# Nanobody edits against a Helicobacter ATPase domain

The binder, a nanobody, covers a surface of β-strands and a short loop on a histidine kinase/HSP90-like ATPase domain-containing protein from an unclassified Helicobacter. All structures and binding effects here are computed, not measured.

Target: MHSKIFNVSADFKSIDKLIKNLPVFSLTKHQDITLVLFEVLSNILEHAIFGNEKNEIFEGKIKKSLQKINLSFFHQSNKLEVIIHYRRIPYTKKSRCFFGGNGKKIIKYLCKNYSYGNIGKMAYEKISFCLK

Starting binder: QVQLQESGGGLVQAGGSLRLSCAASGSFVFILGMGWYRQAPGKQRELVAAINAFGSTDYANSVKGRFTISRDNAANTVYLQMNSLKPEDTAVYYCNVPVFRAFAPPRDYWGQGTQVTVSS

Here is the predicted structure of the unmutated complex.
């Protein structure tokens, strides 16, 4: 088993940099992996950390969280598991739907498993990929 | 299945200390977070402290600076050191372990509860 850990600032520039420089775990699945990770991380920023649409970020006032998002990659054989840890805002504004229609399809078609949980404000998401 | 074994509760005078432990068994279960909730009679269950596999923690404001959560990853055991105990800390303390499910909220496993009683 081989593991890699990333600590990424909670902003879109840092997520984009992570995705662009992501190690290749599978030549055939790399694009699928990067698409799923971008969708999940974008959803985390927009809904779980900032809790709203990204208006303030794009209107010339960049809002940064001091929080780092932890990503742990576990690669063994033809399986890649990614665990994402972050601190979320309270559940005062969110509906139960974490992903929109296209995002939900991306996750269901491009990964083997996706799960989400929290204890207190600490949230975690687990994504499993089959690399063949 | 996850099985939780709690210990360390009891009766203590105000200002005293107790150490709770919760051991999880079921060696093929993914456990990413562990912690404690408490419930006093007539009150809602509240988070006390939680820790994840990466050492990140969350504490209720009422216990910050007095309680310390820690984890022994090799033993799948979480500890709550409770110092400077107050009568307001009197409650049943429950160990909680969420277990991940595909495209669904996790299934929560709960200990049977351990009584902590702080006398004035």
């Amino acid at each position: 088993m081989h593991s890699k850990i990333f600590n990424v600032s909670a902003d879109f520039k840092s997520i984009d940099k992570l995705i662009k420089n992501l190690p290749v775990f599978s030549l055939t699945k790399h694009q699928d992996i990067t698409l799923v990770l971008f969708e999940v991380l974008s959803n985390i920023l927009e809904h779980a950390i900032f809790g709203n649409e990204k208006n303030e970020i794009f209107e010339g006032k960049i809002k940064k969280s001091l929080q780092k998002i932890n990503l742990s990659f576990f690669h063994q054989s033809n399986k890649l598991e990614v665990i994402i840890h972050y601190r979320r805002i309270p559940y005062t504004k969110k509906s139960r739907c974490f992903f929109g229609g296209n995002g939900k399809k991306i996750i269901k078609y491009l990964c083997k498993n996706y799960s989400y949980g929290n204890i207190g404000k600490m949230a975690y998401e687990k994504i499993s990929f089959c690399l063949k | 299945q996850v099985q939780l074994q709690e210990s360390g509760g009891g009766l203590v005078q105000a200002g005293g200390s107790l150490r709770l432990s919760c051991a999880a068994s079921g060696s093929f279960v993914f456990i990413l977070g562990m912690g404690w909730y408490r419930q006093a009679p007539g009150k809602q269950r509240e988070l006390v402290a939680a820790i994840n596999a990466f050492g990140s923690t969350d504490y209720a404001n009422s216990v910050k600076g007095r309680f310390t959560i820690s984890r022994d990853n090799a033993a799948n055991t979480v500890y709550l050191q409770m110092n400077s105990l107050k009568p307001e800390d009197t409650a049943v303390y429950y160990c909680n372990v969420p277990v991940f499910r595909a495209f669904a909220p996790p299934r929560d496993y709960w200990g049977q509860g351990t009584q902590v009683t702080v006398s004035s």

Numbering is sequential along each chain, without an antibody scheme. At the start, binder Leu32, Pro98 and Phe100 gather around target Tyr124. In CDR2, Phe54 lies against target Ser72 and His85, and Asp58 forms a salt bridge with target Arg87.

## Mutant 1: L32N, N52H, P98R

L32N, N52H and P98R on the binder send predicted binding far below that of the starting design. Binder Leu32 and Pro98 originally rest on target Tyr124, while Asn52 only grazes the target. The mutant has no reliable pose, perhaps because polar replacements suit that aromatic ring poorly.

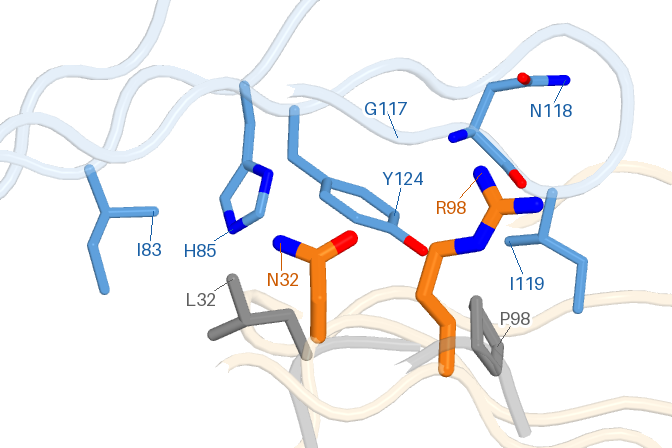
P98R and L32N overlaid on the earlier pose near target Ile119 and Tyr124, with old side chains gray, new ones orange and target residues blue. Dashes in these pictures mark polar contacts in a single prediction; the discussion ignores those that don't recur across predictions.

## Mutant 2: L32F, G33R, I51T

Predicted affinity after L32F, G33R and I51T stands far below that of the start. Binder Gly33 and Ile51 begin at the edge of target Ile119 and Met122, respectively. The mutant cannot be placed with confidence; added bulk at binder positions 32 and 33 may crowd the surface around target Tyr124.

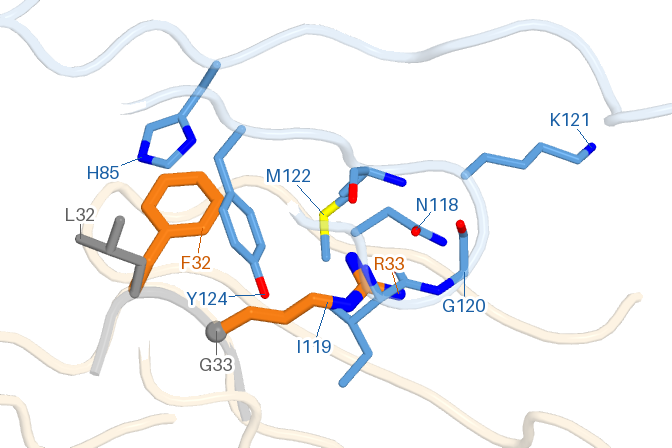
L32F and G33R overlaid on the earlier pose near target Ile119, Met122 and Tyr124.

## Mutant 3: G33Y, F54W, F103K

Modelled binding after G33Y, F54W and F103K is much weaker. Binder Phe103 starts against target Ile107, Lys108 and Tyr114, where a lysine could meet charge repulsion. The other edits add bulk, and without a dependable pose the cause stays open.

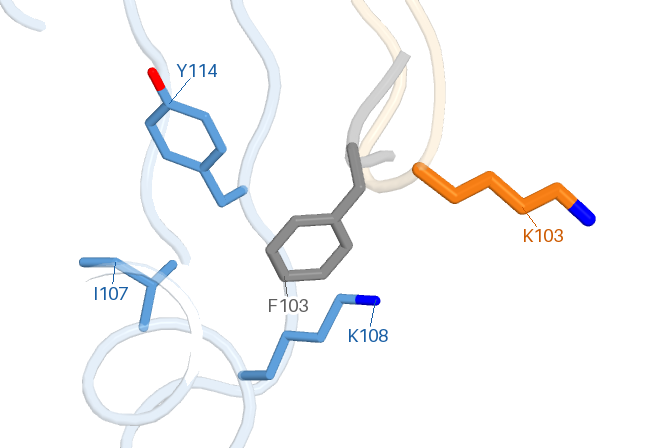
F103K overlaid on the earlier pose beside target Ile107, Lys108 and Tyr114.

## Mutant 4: S56F, A102S, P106I

The S56F, A102S and P106I substitutions enhance predicted affinity, and all are carried forward. Binder Ser102 hydrogen-bonds to target Glu81, which alanine's side chain cannot do. Where proline met target Gly117, binder Ile106 lies against target Tyr124 and Lys126 and makes a backbone hydrogen bond to Ser115. Binder position 56 still only brushes target Met122.

The pose shifts too: binder Phe30 leaves target Lys126, the backbone of binder Arg101 bonds to that lysine, and binder Leu47 reaches target Gly120. A better-seated CDR3 plausibly explains the gain, though no edit is isolated.

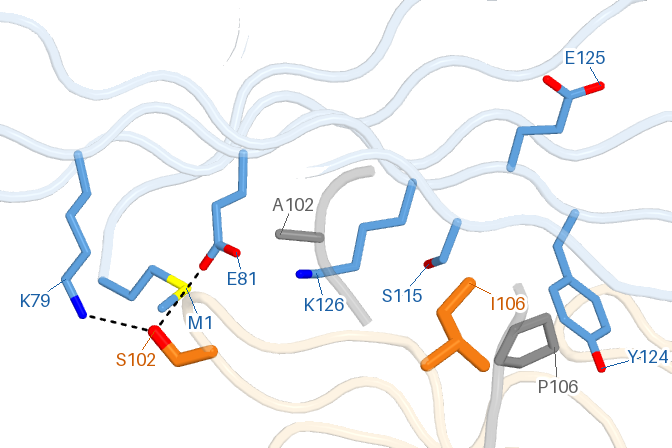
P106I and A102S near target Glu81, Ser115 and Tyr124, with the old binder overlaid on the new pose.

## Mutant 5: N52Y, F103E

N52Y and F103E bring predicted binding sharply down from the best design so far, mutant 4. There, binder Asn52 touches target Met122, and binder Phe103 nestles among target Lys79, Glu81, Lys112 and Ser128 to Cys130. No convincing pose emerges. Glutamate may forfeit the ring's packing while repelling target Glu81.

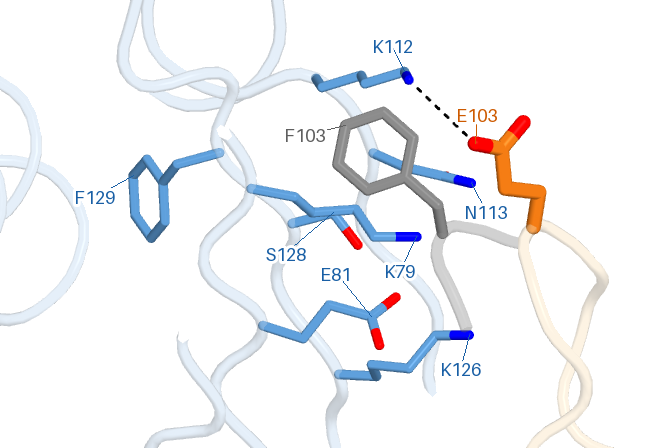
F103E beside target Lys79, Glu81, Lys112 and Phe129.

## Mutant 6: F30L, L32Y, S102A

Computed affinity after F30L, L32Y and S102A stands below that of mutant 4. Binder Leu30 lacks phenylalanine's contact with target Phe74. Binder Tyr32 keeps target Ile83 but trades Tyr124 for His85, and binder Ala102 gives up the hydrogen bond to target Glu81. Any of these losses could contribute.

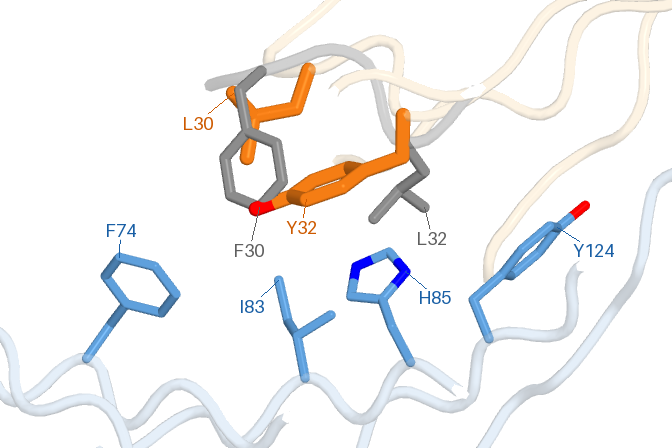
L32Y and F30L beside target Phe74, Ile83, His85 and Tyr124.

## Mutant 7: N52L, T57V, N96S

Predicted binding after N52L, T57V and N96S is far weaker than for mutant 4. Beforehand, binder Asn52 and Asn96 lean on target Met122 and Ile119, respectively, with binder Thr57 scarcely involved. The mutant's placement is uncertain, and the old contacts do not explain the size of the drop.

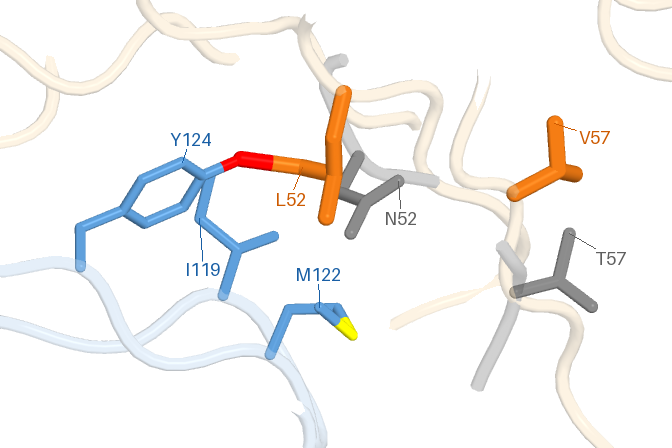
N52L and T57V near target Ile119, Met122 and Tyr124.

## Mutant 8: P98R, F100I, S102D

The P98R, F100I and S102D substitutions greatly reduce predicted affinity, leaving no trustworthy pose. In mutant 4, binder Phe100 spans target Phe74, Glu81, Ile83 and Lys126, a reach isoleucine probably lacks. Binder Arg98 may also crowd target Tyr124, and binder Asp102 would bring a like charge beside target Glu81.

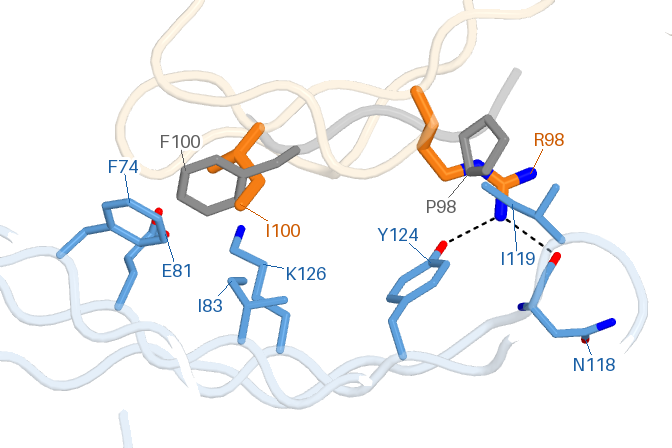
F100I and P98R near target Phe74, Glu81, Ile83 and Tyr124.

## Mutant 9: S102R, F103G

With S102R and F103G on the binder, modelled binding is steeply down against mutant 4. Binder residue 102 switches its hydrogen bond from target Glu81 to Gln76. Binder Gly103 hardly meets the patch that phenylalanine filled, and binder Phe30 leaves target Phe74. The new bond seemingly cannot offset these losses.

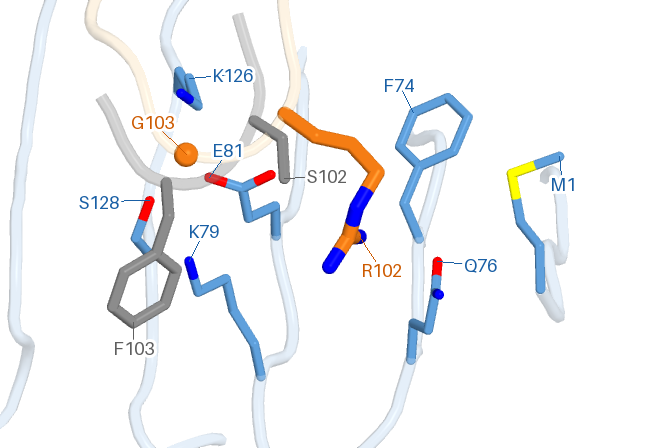
F103G and S102R beside target Gln76, Lys79 and Glu81.

## Mutant 10: F56Y, T57Q

Predicted affinity after F56Y and T57Q stands above that of mutant 4, making this the best design so far. Binder Tyr56 lies against target Arg87, whereas phenylalanine only skimmed target Met122; a polar ring may suit the guanidinium group. Binder Gln57, like threonine, makes little contact. Elsewhere, binder Asp58 gains a salt bridge with target Lys121, and binder Val29 reaches target Met1.

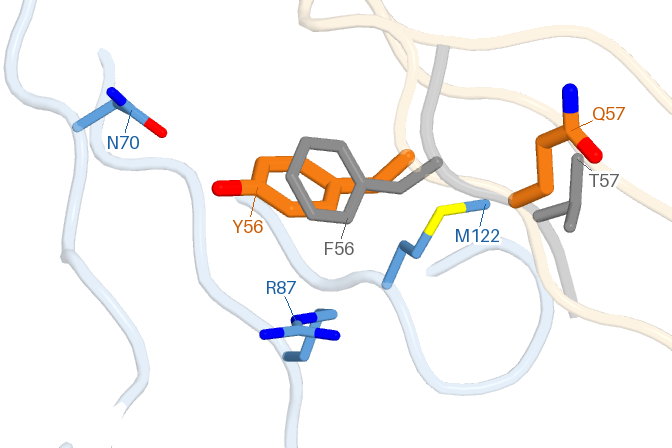
F56Y and T57Q near target Asn70, Arg87 and Met122.

## Mutant 11: P105S, I106N

Computed binding after P105S and I106N is much weaker than for mutant 10, with no settled pose. Before the edits, binder Ile106 covers target Ser115, Tyr124 and Lys126, nonpolar packing that asparagine is unlikely to reproduce. Binder Pro105 makes little contact but may hold the loop's shape.

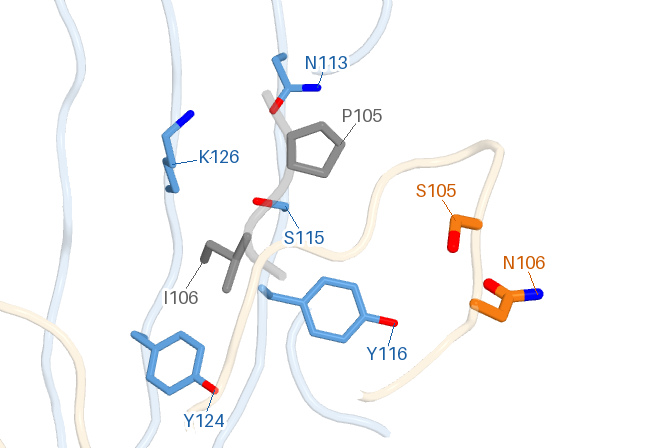
I106N and P105S overlaid on the earlier pose near target Ser115, Tyr124 and Lys126.

## Mutant 12: G35F, D108L

The G35F and D108L substitutions sharply reduce expected affinity. In mutant 10, binder Gly35 and Asp108 only graze target Ile119 and Tyr124, respectively, so lost contacts explain little. No reliable pose is found; there may be no room for a ring in place of glycine.

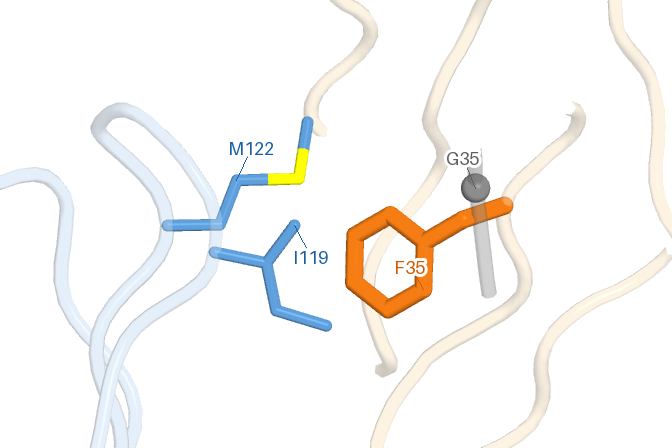
G35F beside target Ile119 and Met122.

## Mutant 13: L32F, N52M

L32F and N52M take predicted binding far down from mutant 10. Binder Phe32 exchanges target Tyr124 for His85, as tyrosine did. Binder Met52 extends beyond target Met122 to Ile119 and Tyr124, but binder Asp58 loses its hydrogen bond to the backbone of target Lys121. The extra packing may come at the expense of more useful contacts.

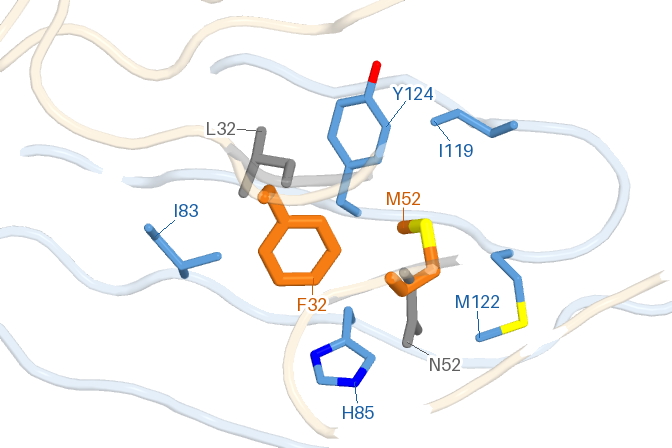
L32F and N52M among target His85, Ile119, Met122 and Tyr124.

## Mutant 14: A53R, Y56N, P98A

Modelled affinity after A53R, Y56N and P98A stands above that of mutant 10, and the edits are kept. Where alanine scarcely reached target His85, the longer binder Arg53 lies against it and hydrogen-bonds to target Ser72. Binder Asn56 releases target Arg87, which now forms a salt bridge with binder Asp58 and bonds to the backbone of binder Gln57. Binder Ala98 retains the contact with target Tyr124. The added polar bonds may underlie the gain.

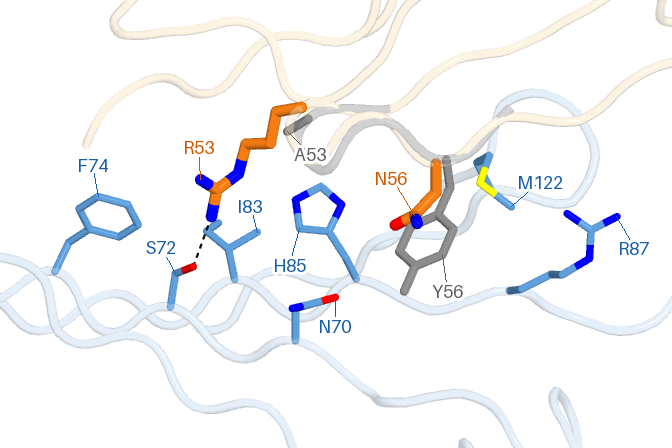
A53R and Y56N near target Asn70, Ser72, His85 and Arg87.

## Mutant 15: R53S, F54H

Predicted binding after R53S and F54H is weaker than for mutant 14. Binder Ser53 loses the bond to target Ser72 and most contact with His85, probably because it is too short. Binder His54 keeps phenylalanine's partners and adds a hydrogen bond to target Asn70, apparently without compensating.

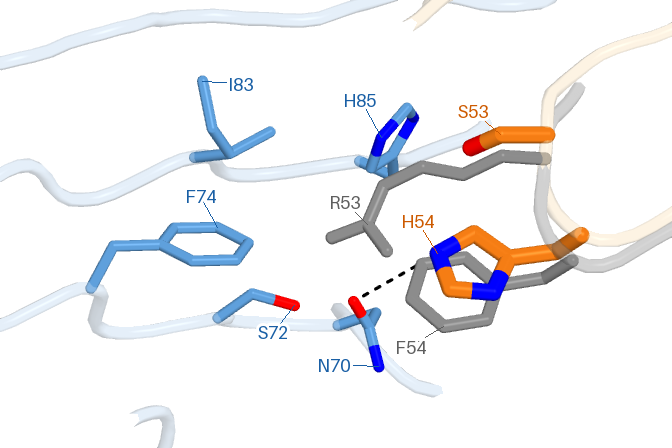
F54H and R53S beside target Asn70, Ser72 and His85.

## Mutant 16: D58T, S102E, P105G

The D58T, S102E and P105G substitutions greatly reduce predicted affinity relative to mutant 14, and the pose is unresolved. Threonine cannot replace the salt bridge from binder Asp58 to target Arg87. Binder Glu102 may repel target Glu81, and binder Gly105 may loosen CDR3.

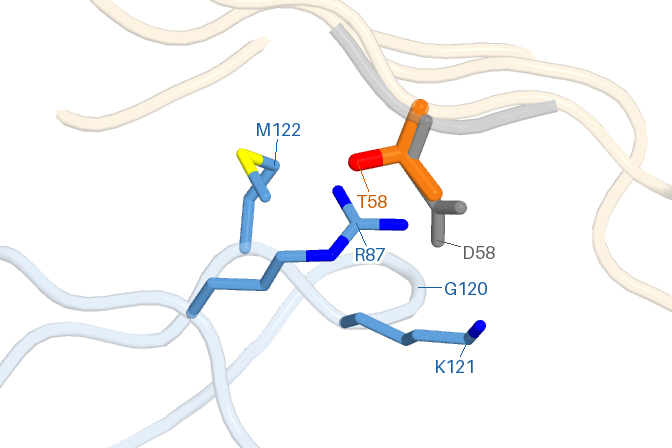
D58T overlaid on the earlier pose near target Arg87, Lys121 and Met122.

## Final design: A53R, S56N, T57Q, P98A, A102S, P106I

Mutant 14 is the best overall, with a confidently modelled interface and predicted binding far stronger than at the start.

Final binder: QVQLQESGGGLVQAGGSLRLSCAASGSFVFILGMGWYRQAPGKQRELVAAINRFGNQDYANSVKGRFTISRDNAANTVYLQMNSLKPEDTAVYYCNVAVFRSFAPIRDYWGQGTQVTVSS

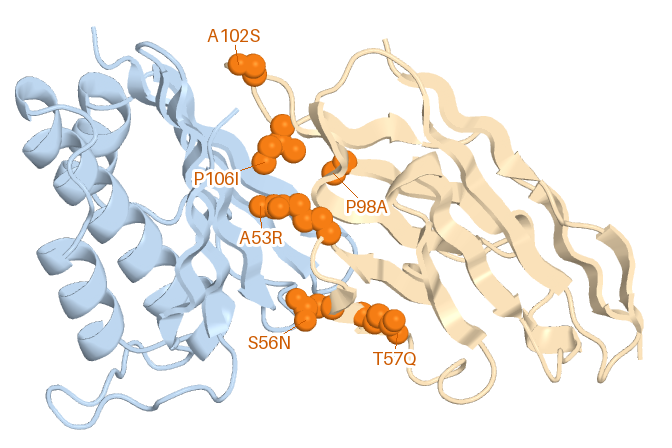
The final complex, with the target pale blue, the binder pale orange and side chains that differ from the start as orange spheres.

## What this target wants from a binder

Every edit came with others, so preferences at single positions are inferences. In CDR3, the predictions favor phenylalanine at 100 and 103 around target Glu81, a small neutral hydrogen-bond donor at 102 for that same glutamate, and a branched hydrophobic residue at 106 against target Tyr124 and Lys126. Target Tyr124 also appears to suit binder Leu32 and a compact alanine or proline at binder position 98.

In CDR2, they favor a long donor such as arginine at 53, reaching target Ser72 and His85, and an acidic residue at binder position 58 for target Arg87 and Lys121. Binder Asn52 is best retained against target Met122.

The binder changes to avoid, on these predictions, are aromatic rings at 32, bulk in place of Gly33 or Gly35, arginine at 98, charge at 102, and loss of Phe103 or Pro105.